# Reading a minibinder's interface, swap by swap

The target is a PE domain-containing protein from Pseudonocardia, or possibly one domain of it.

Target sequence: MSSSSDVLMSQISPDNVLEVGRVLSAQITAIRDSLRSAQRTRVGSCGDDPISGIATPAFQDRFERMITTHAQHQTELEEAVRRLRATAVDFELGEAAIARSFTI

Starting binder sequence: MRRRRRRAKARLLEIIDALRRLAEEFAEEAPRFARTSPDSREAAPFFAAARIQAELYRRTLRKVLRRLFRRS

Modelled complex:
Amino acid sequence: MSSSSDVLMSQISPDNVLEVGRVLSAQITAIRDSLRSAQRTRVGSCGDDPISGIATPAFQDRFERMITTHAQHQTELEEAVRRLRATAVDFELGEAAIARSFTI
Amino acid sequence: MRRRRRRAKARLLEIIDALRRLAEEFAEEAPRFARTSPDSREAAPFFAAARIQAELYRRTLRKVLRRLFRRS
């Protein structure tokens, strides 16, 4: 009989929703940039004879699938954040406050 | 207000679950790559990328939880 759900329910307020929105927007931007960097994680000297780029096609394919799958999950996370933004509208918070908090 | 809180709770739980799942998935990729690529030179940048992603999701989860539960 966990009280974690009851504690979360008691902490939900308009200000908390805005504050979480600010945190998520900033961190999602950082995560998106990191995913782009991970997508560039390949042999940096593809035009030459790169030693660190001697990966089997199967290994390279697996890494690319991992990144693509997680990029899809990142998109789902961003959509979940947009659904959280919709609850701020339900709380009748002003458009300016919502836009300042939810930058994505 | 109780209905609005219930909807907001549901959305926050979705986000928390997504963050935890993403952190775990990236954390598991490093050992998975190690098993499928015996050349550690070949795999090292991929391990680093997976670890960085896992830590970013964990950090985000900590910040969200801190905002939700530090109020008293």

All structures and binding outcomes here come from computer prediction, not measurement.

1. We swap binder Leu13 to Arg and Gln53 to Thr. Leu13 touches target Leu8, while Gln53 hydrogen-bonds to target Ser34 and touches Leu35. In the prediction, the pair appears to compromise binding severely. The variant cannot be placed reliably on the target, so we have no contacts to interpret. The starting design remains the parent, meaning the best design so far, on which the next variant is built.

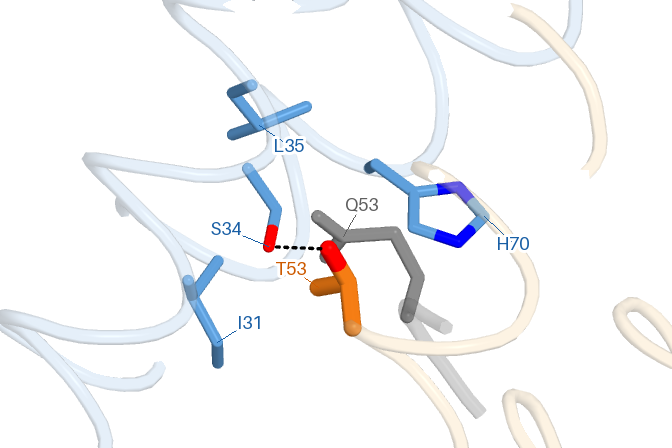
Gln53 to Thr near target Ile31, Ser34, Leu35 and His70, with the old side chain gray, the new one orange and target residues blue. Here and below, any dashes link polar atoms that lie close in one sampled model; only those that persist from model to model count as bonds in the text.

2. Phe33 to Leu comes with Arg67 to Leu. Phe33, in the binder's first helix, lies against target Phe59, Arg62, Phe63 and Met66; Arg67, in its second, meets target Glu19 and Val23. On this prediction, binding would be hardly different, and the parent stays. Leu33 keeps all but Met66, and Leu67 trades Val23 for target Val20. A smaller hydrophobic side chain seems sufficient at 33.

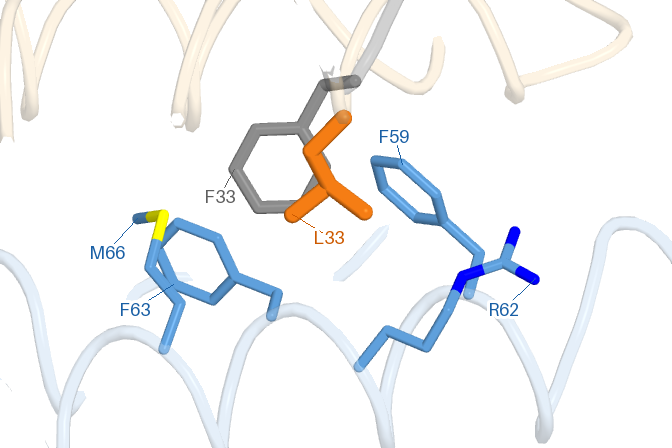
Phe33 to Leu beside target Phe59, Arg62, Phe63 and Met66.

3. In the binder's tail, we swap Phe69 to Met and Arg70 to Leu. Phe69 covers target Val7 and Leu8, and Arg70 forms a salt bridge with target Glu19. The variant's predicted grip is about as tight as before, so neither swap is kept. Met69 finds no stable partner, while Leu70 reaches Leu8. Either the original contacts matter little or the new one compensates.

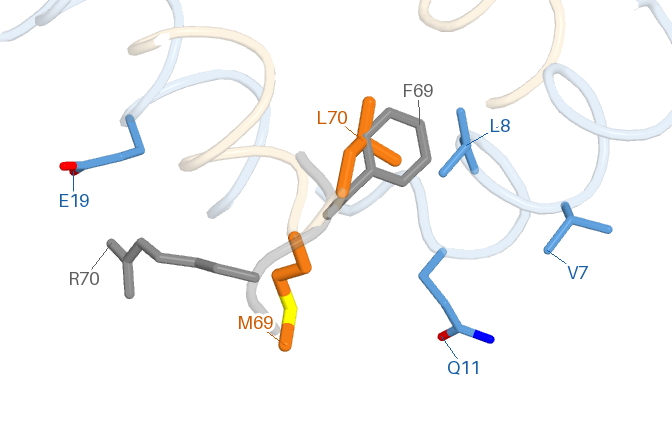
Phe69 to Met and Arg70 to Leu, with target Val7, Leu8, Gln11 and Glu19.

4. This variant combines Ala8 to Glu, Phe26 to Met and Phe46 to Pro. On the target, Ala8 touches Thr87 and Phe91, Phe26 touches Met66 and His70, and Phe46 touches Thr41, Phe59 and Phe63. The combination greatly weakens predicted binding and is dropped. Met26 keeps its partners, but Glu8 loses Phe91 and Pro46 loses Thr41. A charge beside a hydrophobic patch could be costly, as could a proline disturbing the second helix.

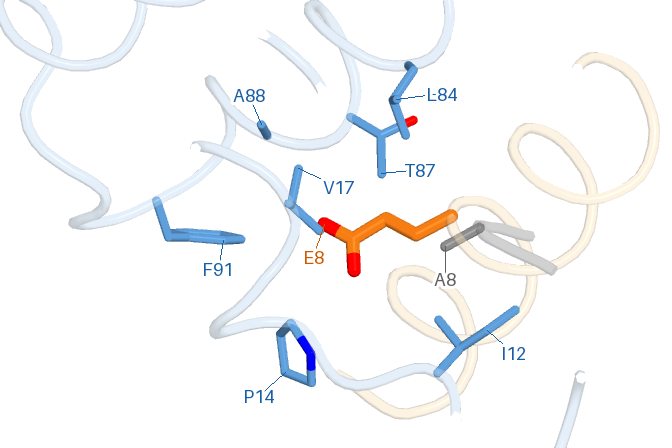
Ala8 to Glu among target Ile12, Leu84, Thr87 and Phe91.

5. We swap Glu25 to His and Ser37 to Trp. Glu25 hydrogen-bonds to target His70 and His73, and Ser37, in the loop between the binder's helices, touches target Phe59. Against the target, this makes for a worse predicted binder, and the parent stands. His25 touches target Thr69 and His73 without hydrogen bonds, while Trp37 spreads over target Ala58, Phe59 and Arg62. The extra surface may not repay the lost polar bonds.

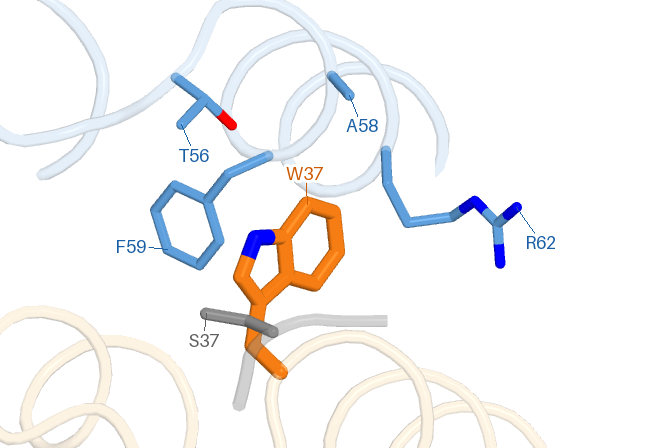
Ser37 to Trp near target Ala58, Phe59 and Arg62.

6. Next come Lys9 to Arg and Val64 to Ile. Lys9 hydrogen-bonds to target Ser5 and lies along Leu8, Met9 and Ile12; Val64 meets target Val20 and Leu24. The short version: likely much worse binding, so both are discarded. Ile64 keeps the same partners, but Arg9 retains only Met9. Arginine's broad head may fit poorly here, or isoleucine may crowd its site. Even conservative swaps can be expensive.

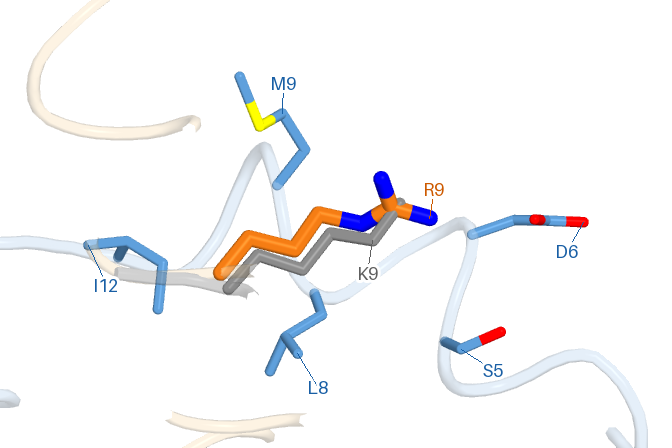
Lys9 to Arg beside target Ser5, Leu8, Met9 and Ile12.

7. We swap Phe26 to Arg and Thr36 to Glu. Phe26 rests against target Met66 and His70, while Thr36 only grazes target Phe59 and Arg62. As modelled, the pair appears to boost binding, and this variant becomes the parent. Arg26 hydrogen-bonds to target His70 and His73, and Glu36 forms a salt bridge with Arg62. Both plausibly give polar target groups better partners, though we cannot divide the credit.

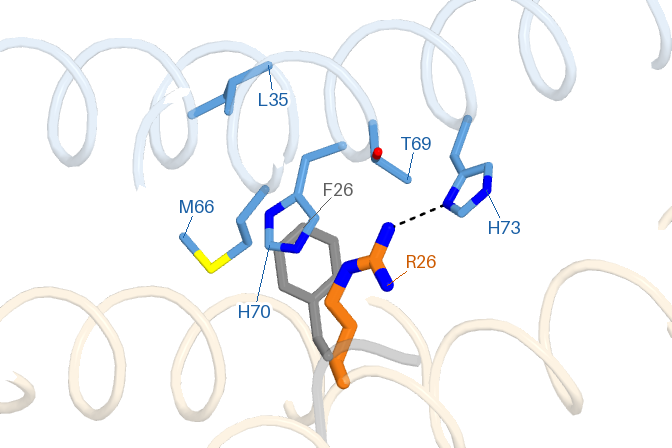
Phe26 to Arg near target Met66, Thr69, His70 and His73.

8. The swaps are Arg7 to Phe, Glu29 to Met and Ile52 to Gly. Arg7 forms a salt bridge with target Asp90, Glu29 hydrogen-bonds to target His70, and Ile52 just brushes target Ser34. On this prediction, they would make binding far weaker, and none is kept. Phe7 only skims target Thr87, Met29 moves to target Met66, and Gly52 has no lasting contact. The lost polar bonds may explain this, and glycine can also loosen a helix.

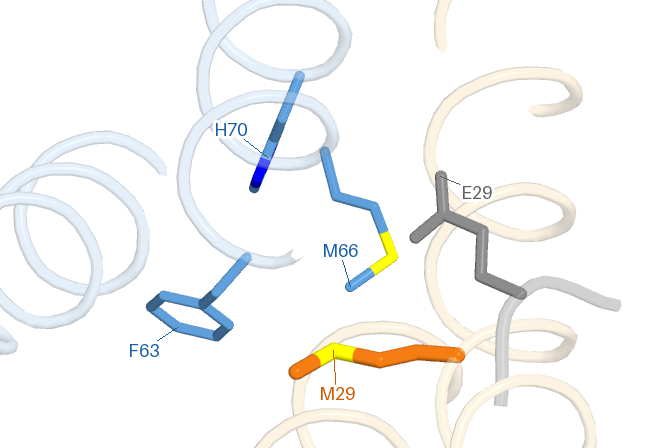
Glu29 to Met with target Phe63, Met66 and His70.

9. We swap Arg11 to Lys, Leu13 to Phe and Pro45 to Ile. On the target, Arg11 touches Leu84 and the like-charged Arg83, Leu13 touches Leu8, and Pro45 touches Thr41. The variant's computed grip is looser than before, so the parent stays. Lys11 still puts positive charge near Arg83, Phe13 keeps Leu8, and Ile45 shifts to target Phe59. Binder Lys9 also loses target Ser5 and Leu8, but no single cause stands out.

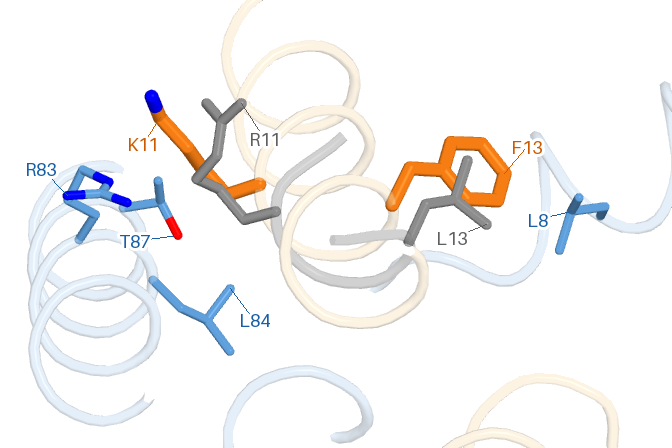
Arg11 to Lys and Leu13 to Phe, with target Leu8, Arg83, Leu84 and Thr87.

10. This variant carries Lys9 to Ala, Arg26 to Gly and Glu36 to Leu. Lys9 hydrogen-bonds to target Ser5, Arg26 hydrogen-bonds to target His70 and His73, and Glu36 pairs with target Arg62. The trio weakens predicted binding and is set aside. Ala9 touches target Leu8 and Met9, Gly26 has no steady partner, and Leu36 lies against target Phe59 and Arg62. Nonpolar contact apparently cannot replace the hydrogen bonds and salt bridge.

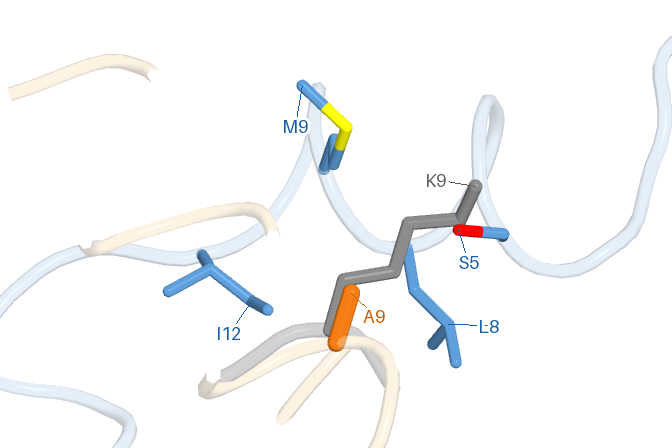
Lys9 to Ala beside target Ser5, Leu8, Met9 and Ile12.

11. In the first helix, we swap Arg5 to Glu and Ile16 to Val. Arg5 touches target Ile12 and Phe91, while Ile16 has no consistent target contact. Together they make for a better predicted binder, which becomes the parent. Glu5 keeps only Phe91 and Val16 stays uninvolved, so their own contacts do not explain the gain. Elsewhere, binder Arg21 gains a salt bridge with target Glu76. Glu5 might also ease repulsion within the binder's arginine-rich start.

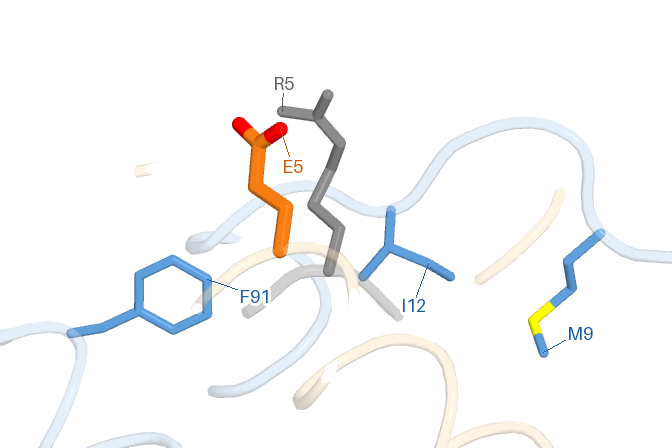
Arg5 to Glu near target Met9, Ile12 and Phe91.

12. We swap Arg4 to Lys, Arg21 to Asn and Tyr57 to Glu. Arg4 hydrogen-bonds to the backbone of target Asp90, Arg21 pairs with target Glu76, and Tyr57 touches target Ile31. The short version: likely little change in binding, so we keep the parent. The binder shifts position, with Asn21 disengaged and Glu57 touching target Gln27 and Ile31. New salt bridges, from Lys4 to target Glu92 and binder Arg11 to Asp90, may offset the losses.

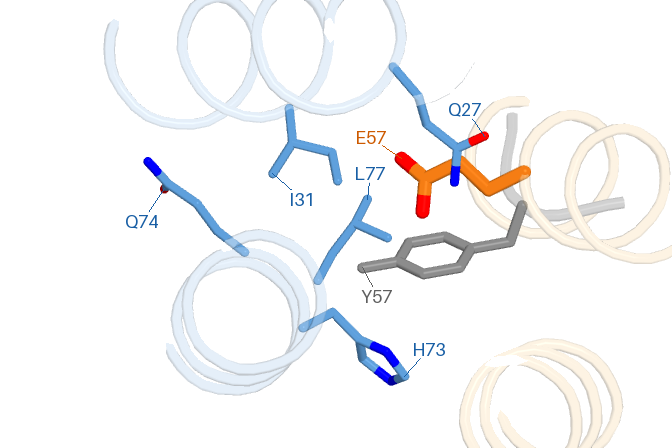
Tyr57 to Glu among target Gln27, Ile31, Gln74 and Leu77.

13. Here we have Arg26 to Tyr, Glu42 to Ile and Arg59 to Asn. Arg26 hydrogen-bonds to target His70 and His73. Glu42, early in the second helix, hydrogen-bonds to the backbone of target Thr56 and touches Ala55 and Phe59, while Arg59 grazes target Gln27. In the prediction, the set appears to compromise binding badly, and it is dropped. Tyr26 bonds to His70 but not His73, Ile42 hardly reaches the target, and Asn59 loses touch. The missing hydrogen bonds are plausible causes.

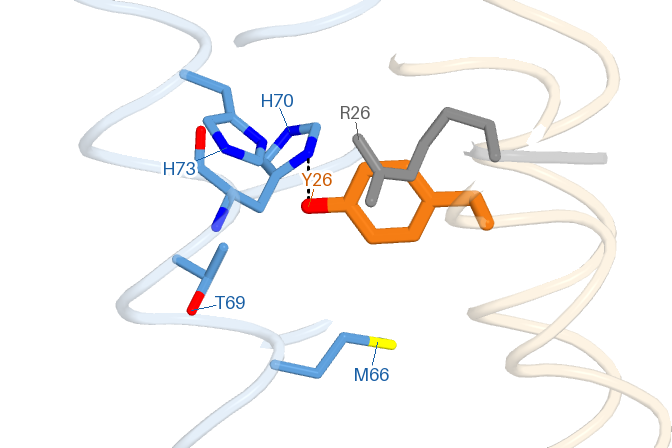
Arg26 to Tyr near target Met66, Thr69, His70 and His73.

14. We swap Leu13 to Arg and Leu22 to Met. In this parent, Leu13 touches target Met9 and Leu22 touches target His73. On this prediction, binding would be weaker, so the parent holds. Met22 extends to target Glu76 and Leu77, but Arg13 makes no stable contact. Arg13 also featured in variant 1, which suggests, without proving, that it suits this hydrophobic spot poorly.

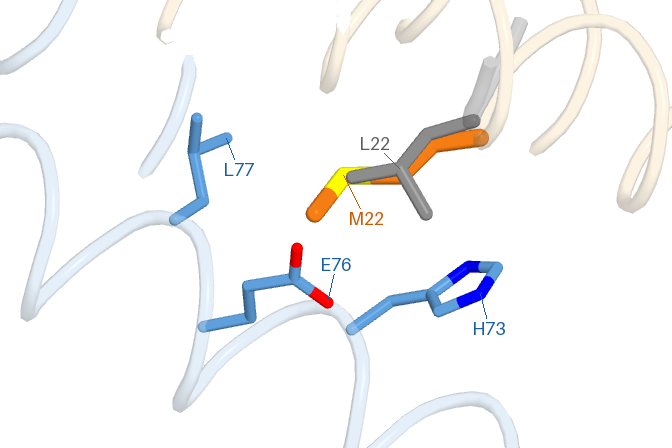
Leu22 to Met beside target His73, Glu76 and Leu77.

15. The swaps are Leu13 to Tyr, Lys63 to Arg and Arg67 to Tyr. Leu13 meets target Met9, and both Lys63 and Arg67 lie against target Val23. The variant's predicted grip is much looser, and it goes no further. Those contacts all survive, and Tyr13 and Tyr67 add hydrogen bonds to target Ser5 and Arg22, respectively. The contacts do not explain the loss: more hydrogen bonds need not mean a better design.

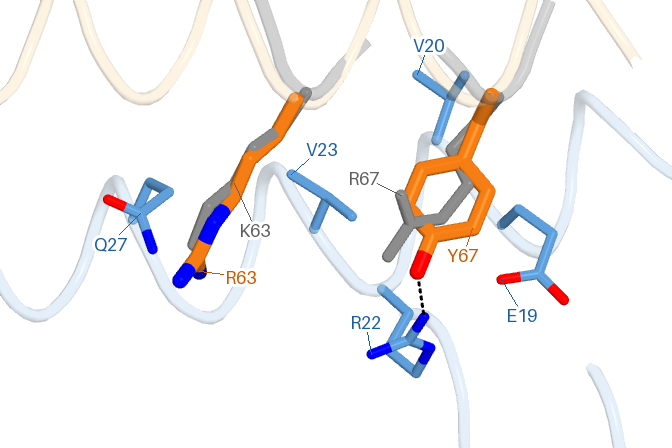
Arg67 to Tyr and Lys63 to Arg, with target Glu19, Arg22, Val23 and Gln27.

16. We swap Glu29 to Leu, Glu42 to Val and Leu56 to Tyr. Glu29 hydrogen-bonds to target His70, Glu42 to the backbone of target Thr56, and Leu56 sits against target Ala30 and Ile31. The combination sharply weakens predicted binding and is discarded. No trustworthy arrangement of the complex emerges, so we can only guess that losing the glutamates, or adding bulk at 56, spoils the fit.

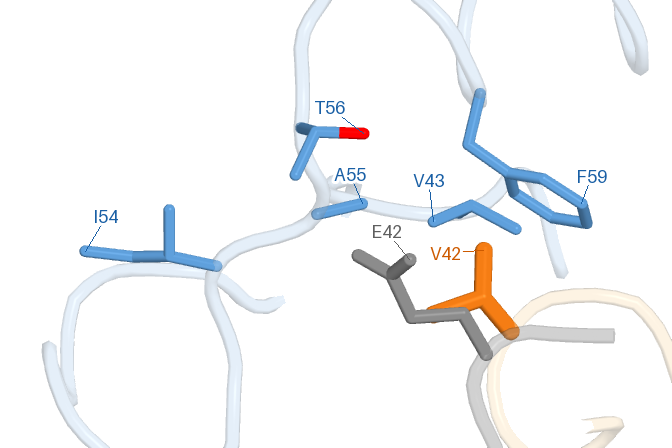
Glu42 to Val, with the variant overlaid on the parent's pose, near target Ile54, Ala55, Thr56 and Phe59.

17. Glu14 to Tyr is paired with Glu42 to Trp. Glu14 forms a salt bridge with target Arg83, and Glu42 again bonds to the backbone of target Thr56. Against the target, this makes for a worse predicted binder, and the parent remains. Tyr14 touches target Ala80, and Trp42 touches target Ile51 and Ala55. Each exchanges a polar bond for bulk, apparently a poor trade.

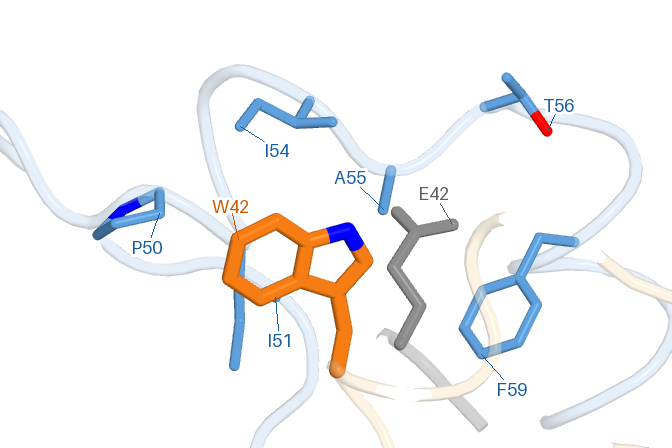
Glu42 to Trp near target Ile51, Ala55, Thr56 and Phe59.

18. We swap Phe46 to Ala and Lys63 to Leu. Phe46 lies against target Phe59, Phe63 and Met66, and Lys63 against target Val23. The short version: likely no real change in binding, so neither is adopted. Ala46 keeps only Phe63, while Leu63 adds target Gln27. Unless Leu63 compensates, the ring at 46 matters less than its contacts suggest.

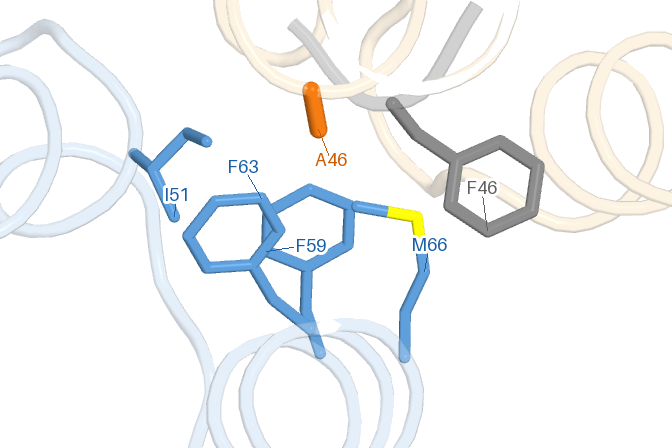
Phe46 to Ala with target Phe59, Phe63 and Met66.

19. We swap Ala18 to Leu, Phe33 to Leu and Gln53 to Pro. Ala18 grazes target Glu76, and Phe33 touches target Phe59 and Arg62. Gln53 hydrogen-bonds to target Ser34 and the Ile31 backbone, and touches His70. As modelled, the trio appears to boost binding, and all three are kept. Leu18 reaches Glu76 and target Leu77, Leu33 adds target Phe63, and Pro53 keeps only His70. Better hydrophobic packing may outweigh the lost hydrogen bonds, but no swap is isolated.

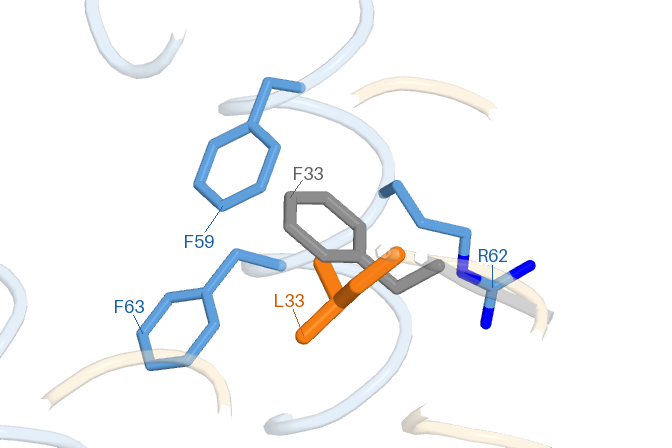
Phe33 to Leu, with the old binder overlaid on the new pose, beside target Phe59, Arg62 and Phe63.

Variant 19 is the best design overall. It carries the swaps from variants 7, 11 and 19, is predicted to bind far better than the starting design, and has a confidently modelled interface.

Final binder sequence: MRRRERRAKARLLEIVDLLRRLAEERAEEAPRLARESPDSREAAPFFAAARIPAELYRRTLRKVLRRLFRRS

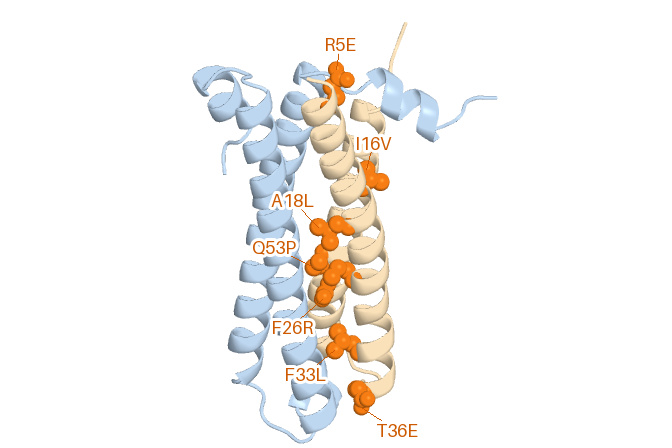
The whole final complex, with the target pale blue, the binder pale orange and side chains that differ from the start as orange spheres.

What does this target want? The predictions favor two helices with a hydrophobic contact face. Binder Ala8 meets target Phe91; Leu12, Ile15 and Val64 cover target Val20, Leu24 and Leu84; Leu18 and Leu19 meet target Leu77; and Leu33 and Phe46 meet target Phe59 and Phe63. Several of these were never swapped, so their importance is inferred from the structure.

Around target Arg62, Thr69, His70 and His73, the predictions favor long polar side chains: Arg at binder position 26 and Glu at 25, 29 and 36. They also favor retaining binder Lys9, Leu13 and Glu42, since every variant replacing one fared worse, although Glu42 ends up near the like-charged target Asp48. The binder's tail and positions 33 and 46 look more tolerant.

The predictions argue against trading polar bonds for bulky rings, putting a charge at binder position 8 or 13, and placing glycine in the helices. Because every variant combines swaps, treat each of these preferences as a hypothesis to test singly.